The binder covered a largely helical surface of a DUF86 domain-containing protein from Pseudomonadota, where exposed hydrophobic side chains lay among charged ones and a loop trailed from the last helix. The binder itself was a three-helix miniprotein of 91 residues.

Target sequence: MDIPPQPEGFSELCERVGLAMMLGQKVQYALAGYFATHSRVRKQVNLEDAKAQMEKHLSKAMGHVIGAIEESDSLPEVVWEKVKAFQDERNWLVHDFDEEATPFLSRGERIPEYLARMEEIARSAVELMELLDAEGSKLVPGVVT

Starting binder sequence: SIDILIKVLFYSIIFELRFFIVVLEEALEEKKKKGKSSKLAKKIAKKIQKRAKKFLKIYEASKGANISKRLFDRLERALKKVLSLVEEVLN

Structure prediction before any mutation:
């Protein structure tokens, strides 16, 4: 099997893209979980509503929770701004990176730039998970101390 | 890299367990007022139990991973709390 020549650093970039994509997915699940918890704590509830919310969460049929979080004012402004910024970068990674990068990568160009951007996506995902954990601990205090 | 993924996985599980605790405590409040758990409350608790047992398997499979003792202990405590609340709702 002939493996075509690859530019220097391309394999490392593919590895970092994979990491950034997996971390992005986990941040989305955390946002969905945070919103579900926040809406339960703040609402007068009946168990039918709780069942419906649980079914949506357990089935992973979470839609776009970003709009719901914004409407509910459920996060501190500084955390919310970081969520929005992260979502923009994740959208670029998922929808734009391949078509944007392929011509440059075919010429061995921009690999350090794309590596740096993937590293920043990964760093911001970890930071955001820690910020969301702190906010979640405020909602349900004492459970995981 | 894998250390980051498993850390973030544990955080995501903790978020789900927080939600389960809030729901289960609501079910127990209802039980205390009415003297027994409703059919709906028991159905909810059984679904939570199934998912929490899946998370327990992930917790057990993660022993030996490069994760802080504090995060491991947080996950264990949250799992024990959820399963204890499930038993209270079901019994």
């Amino acid at each position: 099997m002939d493996i075509p020549p690859q530019p220097e650093g391309f394999s490392e970039l593919c590895e970092r893209v994979g990491l950034a994509m997996m971390l992005g997915q986990k941040v989305q699940y955390a946002l969905a979980g945070y919103f579900a918890t926040h809406s339960r704590v703040r609402k007068q509830v009946n168990l039918e509503d709780a069942k419906a919310q649980m079914e949506k969460h357990l089935s992973k049929a979470m839609g776009h929770v970003i709009g719901a979080i914004e409407e509910s004012d459920s996060l501190p402004e500084v955390v919310w701004e970081k969520v929005k910024a992260f979502q923009d970068e994740r959208n670029w990674l998922v929808h734009d990176f391949d078509e944007e990068a392929t011509p440059f990568l075919s010429r061995g160009e921009r690999i350090p730039e794309y590596l740096a951007r993937m590293e920043e996506i990964a760093r911001s995902a970890v930071e955001l998970m820690e910020l969301l954990d702190a906010e979640g601990s405020k909602l349900v205090p004492g459970v995981v101390t | 890299s894998i250390d980051i993924l498993i850390k973030v996985l544990f955080y995501s599980i903790i978020f789900e367990l927080r939600f389960f605790i809030v729901v289960l405590e609501e079910a127990l409040e209802e039980k205390k007022k009415k003297g027994k758990s409703s059919k709906l409350a028991k159905k909810i608790a059984k679904k939570i139990q199934k998912r929490a047992k899946k998370f327990l398997k992930i917790y057990e499979a993660s022993k030996g991973a490069n994760i802080s003792k504090r995060l491991f202990d947080r996950l264990e405590r949250a799992l024990k709390k959820v399963l204890s609340l499930v038993e209270e709702v079901l019994n």

All structures and changes in binding described here came from prediction, not measurement. Each mutant was built on and compared with the parent, the best design up to that point.

## Mutant 1

Modelling F19->I, V22->T and E26->Q suggested essentially unchanged binding. On the binder's first helix, position 19 exchanged target A36 and M54 for H57. T22 gave up valine's packing but hydrogen-bonded to target R40, as did Q26. The new polar contacts may have offset the lost packing, and the parent was retained.

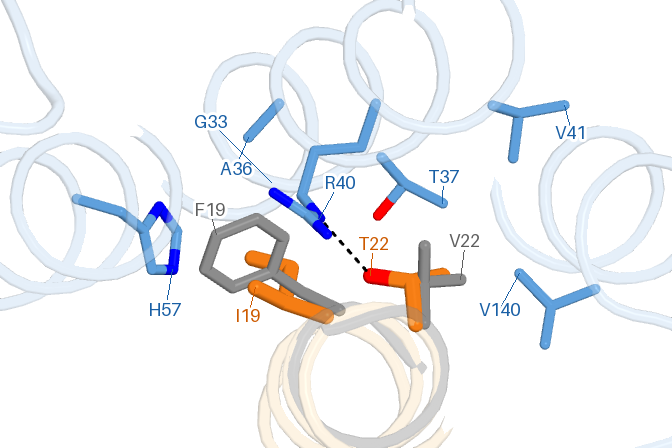
F19->I and V22->T near target A36, R40 and H57, with old side chains gray, new ones orange and target residues blue. Dashes in these pictures mark polar contacts in a single prediction; the text goes by what most predictions agree on, which may be fewer bonds.

## Mutant 2

For F15->Y, F19->W and R77->L, predicted binding was lower. In the parent, F15 had rested against target A30, Y34, L132 and D133, F19 against A36 and M54, and R77 had hydrogen-bonded to the T145 backbone. Larger rings may have crowded the interface, but the mutant could not be placed reliably enough to tell.

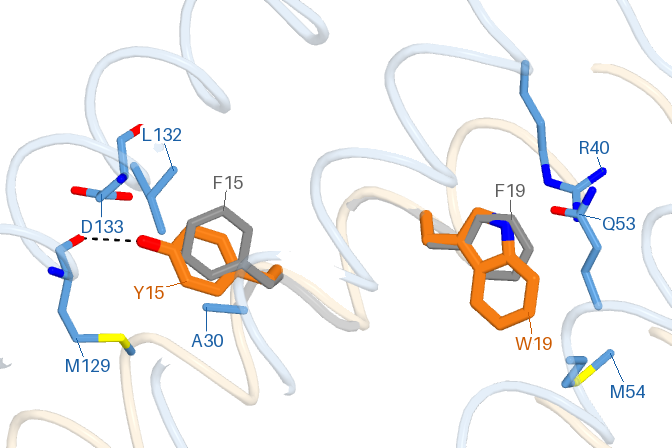
F15->Y and F19->W with target A30, M54, L132 and D133.

## Mutant 3

Relative to the parent, Y11->R, L40->E and R74->K were predicted to bind far worse. Binder Y11 had covered target M129, E130 and D133, and L40 had touched L47 and E48. R74, on the third helix, had bridged target D133 and the V144 backbone. Lysine keeps arginine's charge but offers fewer hydrogen bonds, a possible cost that the uncertain model could not confirm.

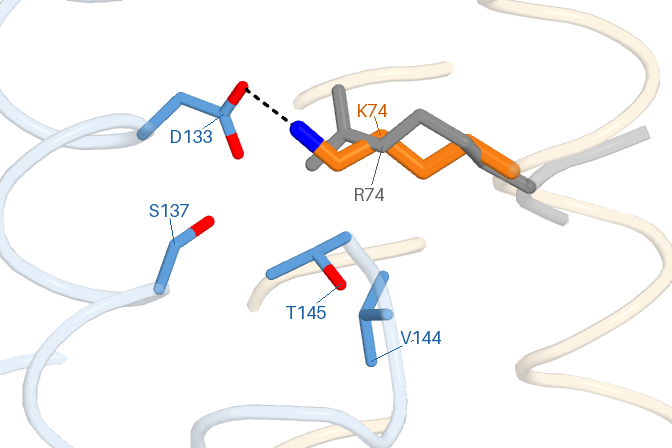
R74->K with target D133, S137, V144 and T145.

## Mutant 4

Y11->E, A41->Q and A78->T together marked a predicted regression. Binder A41 had only grazed target L47, while A78 had sat against V144. Glutamate at 11 would bring negative charge toward target E130 and D133, so repulsion was plausible, although no dependable complex emerged.

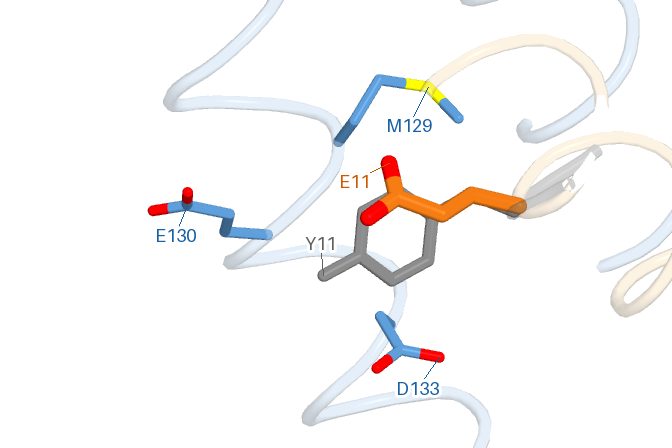
Y11->E with target M129, E130 and D133.

## Mutant 5

Calculations on S1->G, I4->F and L5->V suggested about the same binding. At the binder's N-terminus, G1 drew away from target L19, and V5 kept M22 and L23 but lost L19 and K26. The larger F4 held target L23 and added V126. This end appeared tolerant of redistributed packing, and the parent stayed.

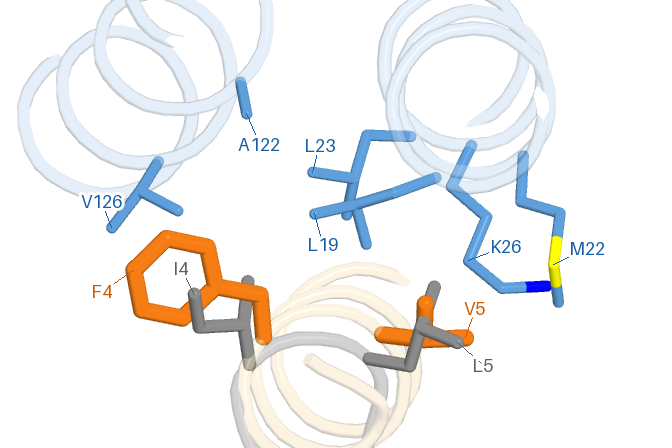
L5->V and I4->F with target L19, M22, L23, K26 and V126.

## Mutant 6

For V8->A, Y11->K and R18->Y, computed binding was much lower. Binder V8 had nestled among target L23, K26 and M129. Besides replacing the ring at 11, the mutant lost R18, which had formed a salt bridge to target D133 and a hydrogen bond to S137. Tyrosine cannot supply that charge, but without a trustworthy model the cause remained open.

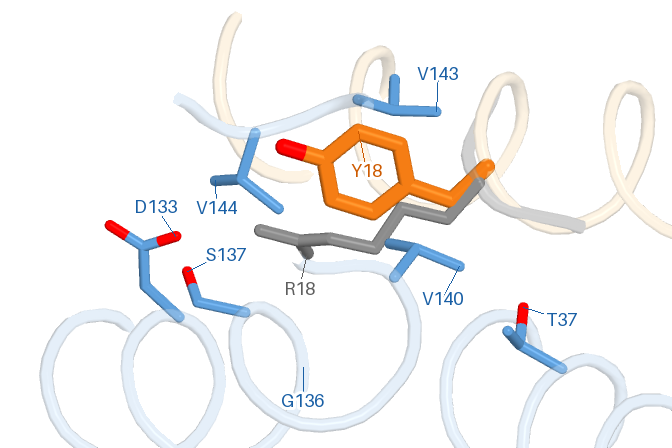
R18->Y with target D133, G136, S137 and V140.

## Mutant 7

Compared with the parent, F20->W, I21->V and V22->T were expected to bind about equally well. Binder W20 reached target M54, where phenylalanine had made no stable contact. Meanwhile V21 lost target V143, and T22 only brushed R40 and V140. Gain and loss may have cancelled, and none of the changes was kept.

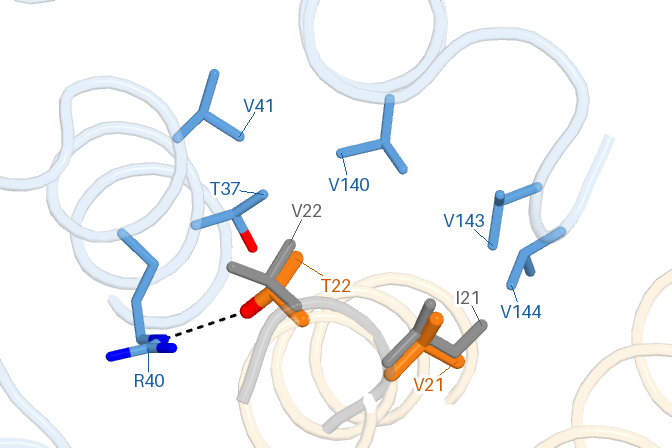
V22->T and I21->V with target R40, V140, V143 and V144.

## Mutant 8

L5->T, E26->D and R74->L amounted to a computed step backward. Binder T5 largely withdrew from the patch around target M22. L74 still touched target V144 but could neither pair with D133 nor donate a side-chain hydrogen bond. New salt bridges from binder D26 to target R40 and K43 apparently did not compensate.

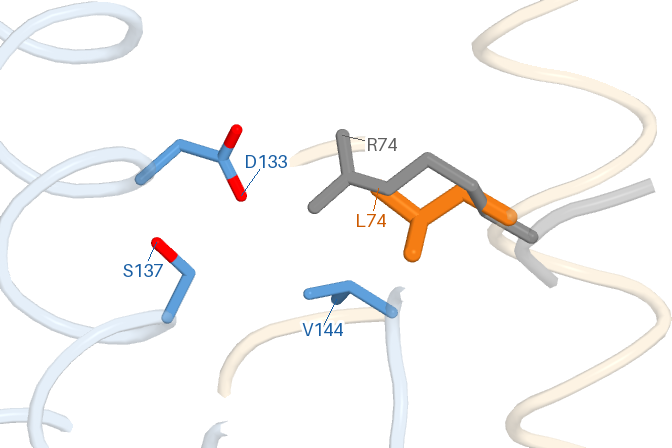
R74->L with target D133, S137 and V144.

## Mutant 9

Modelling A41->L, R51->E and R74->V suggested poorer binding. Binder L41 came no closer to useful contact with target L47 than alanine had. E51 lost target L58, V74 lost D133 and V144, and binder R18 shed its hydrogen bonds to the D133 backbone and S137. The two arginines may thus have supported contacts beyond their own.

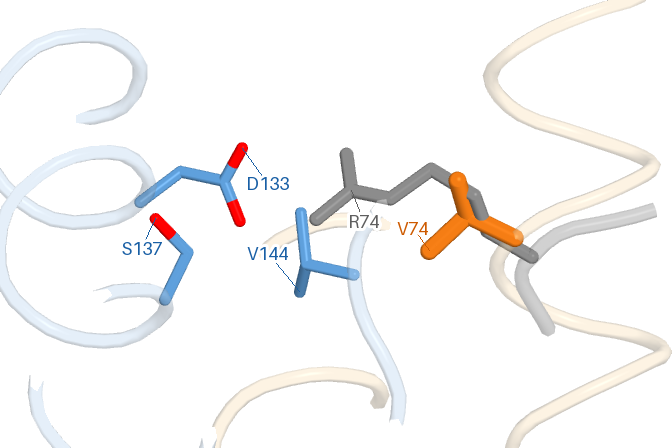
R74->V with target D133, S137 and V144.

## Mutant 10

For L5->A, Y11->K and E26->N, predicted binding was weaker. Alanine would cover less of target L19, M22, L23 and K26 than leucine had, and lysine replaced the ring over M129. Binder E26 had been only marginally engaged. The mutant's position on the target was unresolved, so no single change could be blamed.

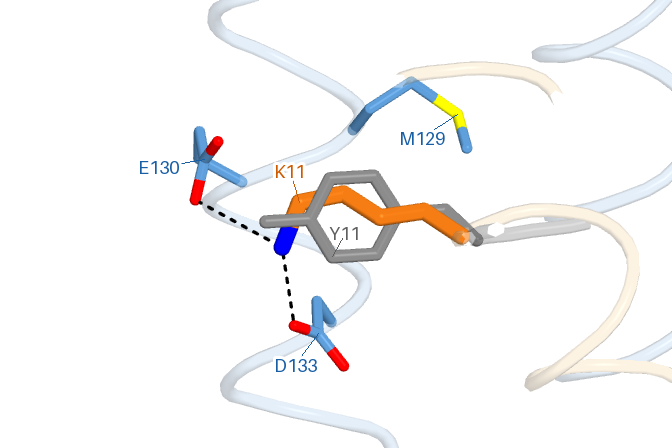
Y11->K with target M129, E130 and D133.

## Mutant 11

Relative to the parent, L5->E, Y11->K and F15->Q were predicted to bind far better. Binder E5 kept packing on target L19, M22 and L23 while forming a salt bridge with K26. K11 likewise preserved tyrosine's contacts and paired with target E130. Q15 remained against target A30 and Y34 and hydrogen-bonded to the L132 backbone.

Each new side chain thus combined packing by its carbon stem with a polar interaction at its tip. Since Y11->K had also appeared in two unfavorable mutants, the gain seemed to depend on its companions. All three changes entered the new parent.

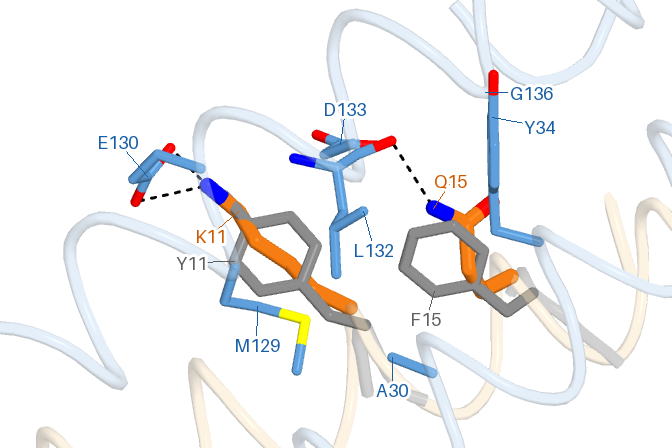
F15->Q and Y11->K with target A30, Y34, E130 and L132.

## Mutant 12

V8->K, R18->V and E30->V represented a large predicted setback. Binder R18 had engaged target D133, G136, S137 and V140, a span beyond valine's reach. K8 would put positive charge beside target K26, and binder E30 had touched L47. These were possible explanations only, because no reliable complex was obtained.

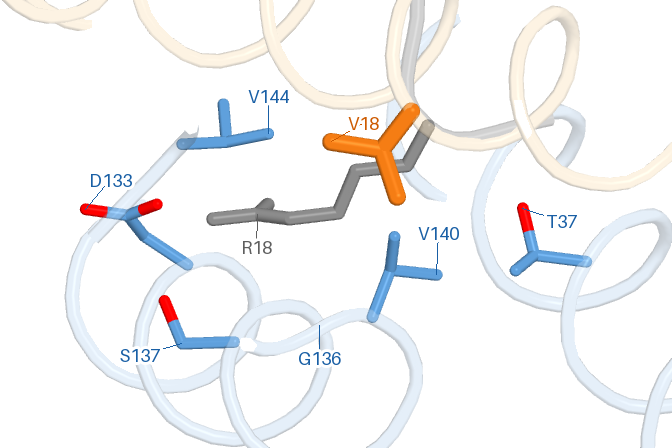
R18->V, laid onto the parent's pose, with target D133, G136, S137 and V140.

## Mutant 13

Calculations on V8->S, L9->E and E16->I suggested better binding. Binder S8 lost target L23 but kept K26 and M129, and E9 stayed against K26, now with a complementary charge. I16 traded a hydrogen bond to target H57 for packing on M54 and L58, hydrophobic partners suited to isoleucine. Their separate contributions were unknown, and all three were carried forward.

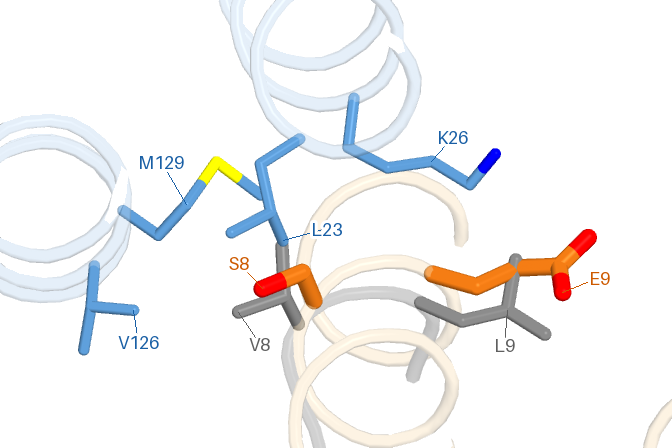
V8->S and L9->E with target L23, K26 and M129.

## Mutant 14

For E5->D, S12->R and R77->K, modelled binding was lower. The shorter D5 kept its salt bridge with target K26 but lost M22, while K77 gained packing on T145. Binder R12 lost target A30 and placed a long, positive side chain by K26, where serine perhaps fitted more easily. The parent was retained.

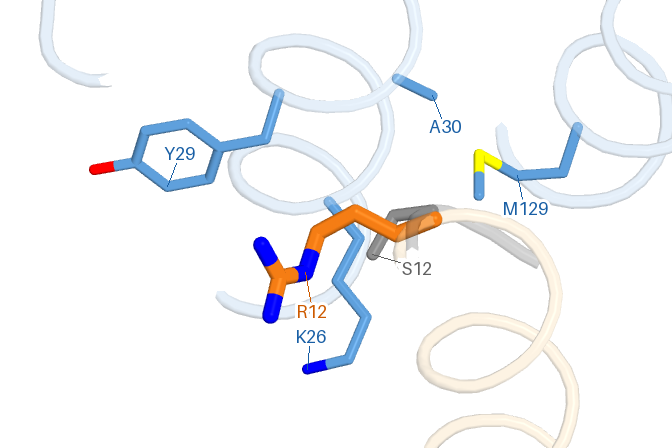
S12->R with target K26, Y29 and A30.

## Mutant 15

Compared with the parent, K7->T, I44->E and R77->K were predicted to bind better. On the binder's second helix, E44 exchanged packing on target L47 for packing and a salt bridge with K51. T7 gave up a salt bridge to target E130, and K77 remained peripheral. Binder R18 and R74 also gained backbone hydrogen bonds to target V144 and T145, respectively. These and the new charge pair may explain the gain, and the mutant became the parent.

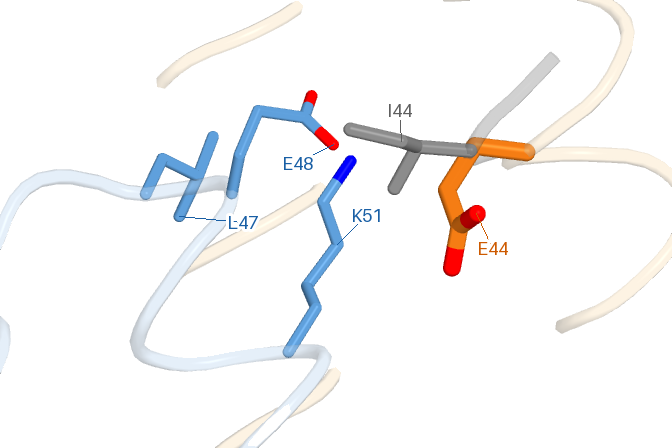
I44->E with target L47, E48 and K51.

## Mutant 16

E5->S, S8->L and R70->E produced no clear predicted difference. Binder S5 lost the salt bridge to target K26, and E70 lost the hydrogen bond to the T145 backbone. L8, however, added target L23, A125 and V126 to its contacts. The extra hydrophobic packing may have balanced the polar losses, and the parent stood.

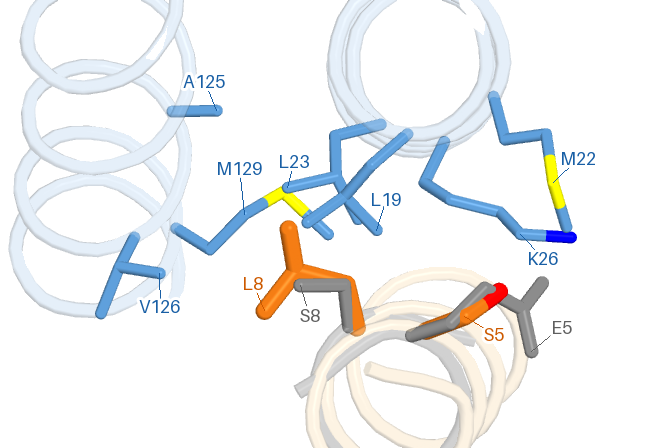
S8->L and E5->S with target L23, K26, V126 and M129.

## Mutant 17

Modelling S12->N, R51->E and R74->S suggested much poorer binding. Binder N12 gained hydrogen bonds to the backbone of target K26 and A30, but neighboring binder residues E9, Q15 and I16 each lost a packing contact. E51 and S74 forfeited salt bridges to target E55 and D133, respectively, although S74 still bonded to the terminal loop. The added hydrogen bonds apparently could not cover these losses.

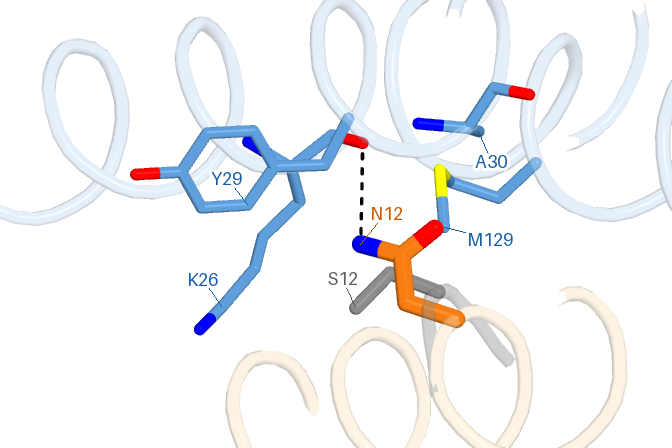
S12->N with target K26, Y29 and A30.

## Mutant 18

For S12->F, R51->V and R74->E, computed binding was lower. Binder F12 touched the same target residues as serine, finding no new partner despite its size. V51 lost target E55, and E74 set a like charge beside D133. Binder R18 also lost its hydrogen bonds to target S137 and V144, again suggesting that this network was sensitive to nearby changes.

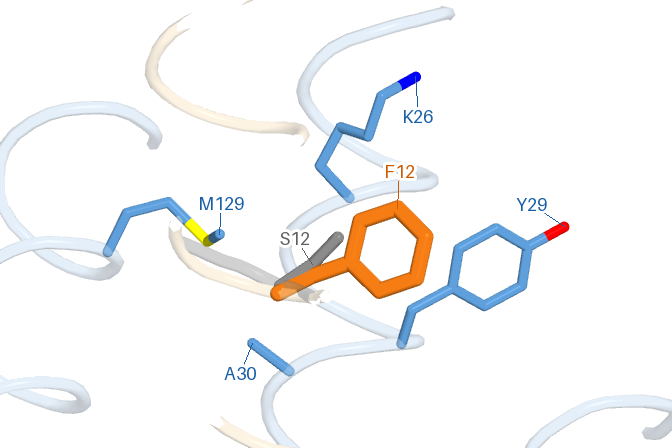
S12->F with target K26, Y29 and A30.

## Mutant 19

Relative to the parent, E5->Q, I14->L and R70->E were expected to bind about the same. Binder Q5 kept target M22 without the K26 salt bridge, L14 took over isoleucine's contact with V144, and E70 left the target. The lost polar contacts of positions 5 and 70 therefore seemed dispensable in this setting, and the parent was kept.

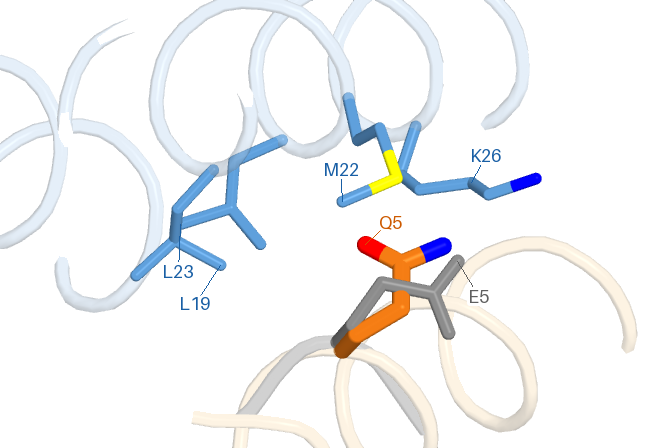
E5->Q with target L19, M22, L23 and K26.

## The resulting design

Mutant 15 was the best design overall, with a confidently modelled interface and far better predicted binding than the start. It carried L5->E, K7->T, V8->S, L9->E, Y11->K, F15->Q, E16->I, I44->E and R77->K.

Final binder sequence: SIDIEITSEFKSIIQILRFFIVVLEEALEEKKKKGKSSKLAKKEAKKIQKRAKKFLKIYEASKGANISKRLFDRLEKALKKVLSLVEEVLN

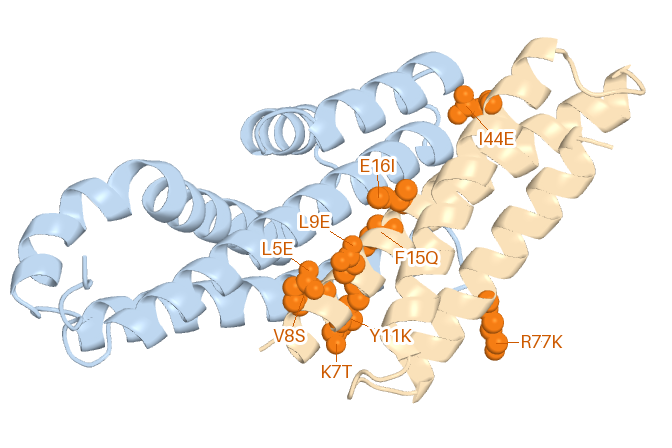
The final complex, with the target pale blue, the binder pale orange and side chains that differ from the start as orange spheres.

The predictions favored a first binder helix that matched the target's mixed chemistry. Acidic residues at binder positions 5 and 9 faced target K26, lysine at 11 lay over M129, and glutamine at 15 reached the L132 backbone. Hydrophobic residues at binder positions 16, 19 and 20 gathered around target M54. On the second helix, binder E44 and R51 paired with target K51 and E55.

The most consistent preference was for arginine at binder positions 18 and 74, which engaged target D133 and the terminal loop. Every mutant replacing either was predicted to bind worse, even with lysine at 74, though other changes always came with them. Binder positions 5, 8 and 70 allowed more variety.

With the same caution about combined changes, the predictions argued against removing those arginines or R51, enlarging binder S12, and placing acidic side chains at binder positions 11 or 74, beside target E130 and D133. They favored side chains that packed along their length and ended in a group suited to the neighboring charge or backbone.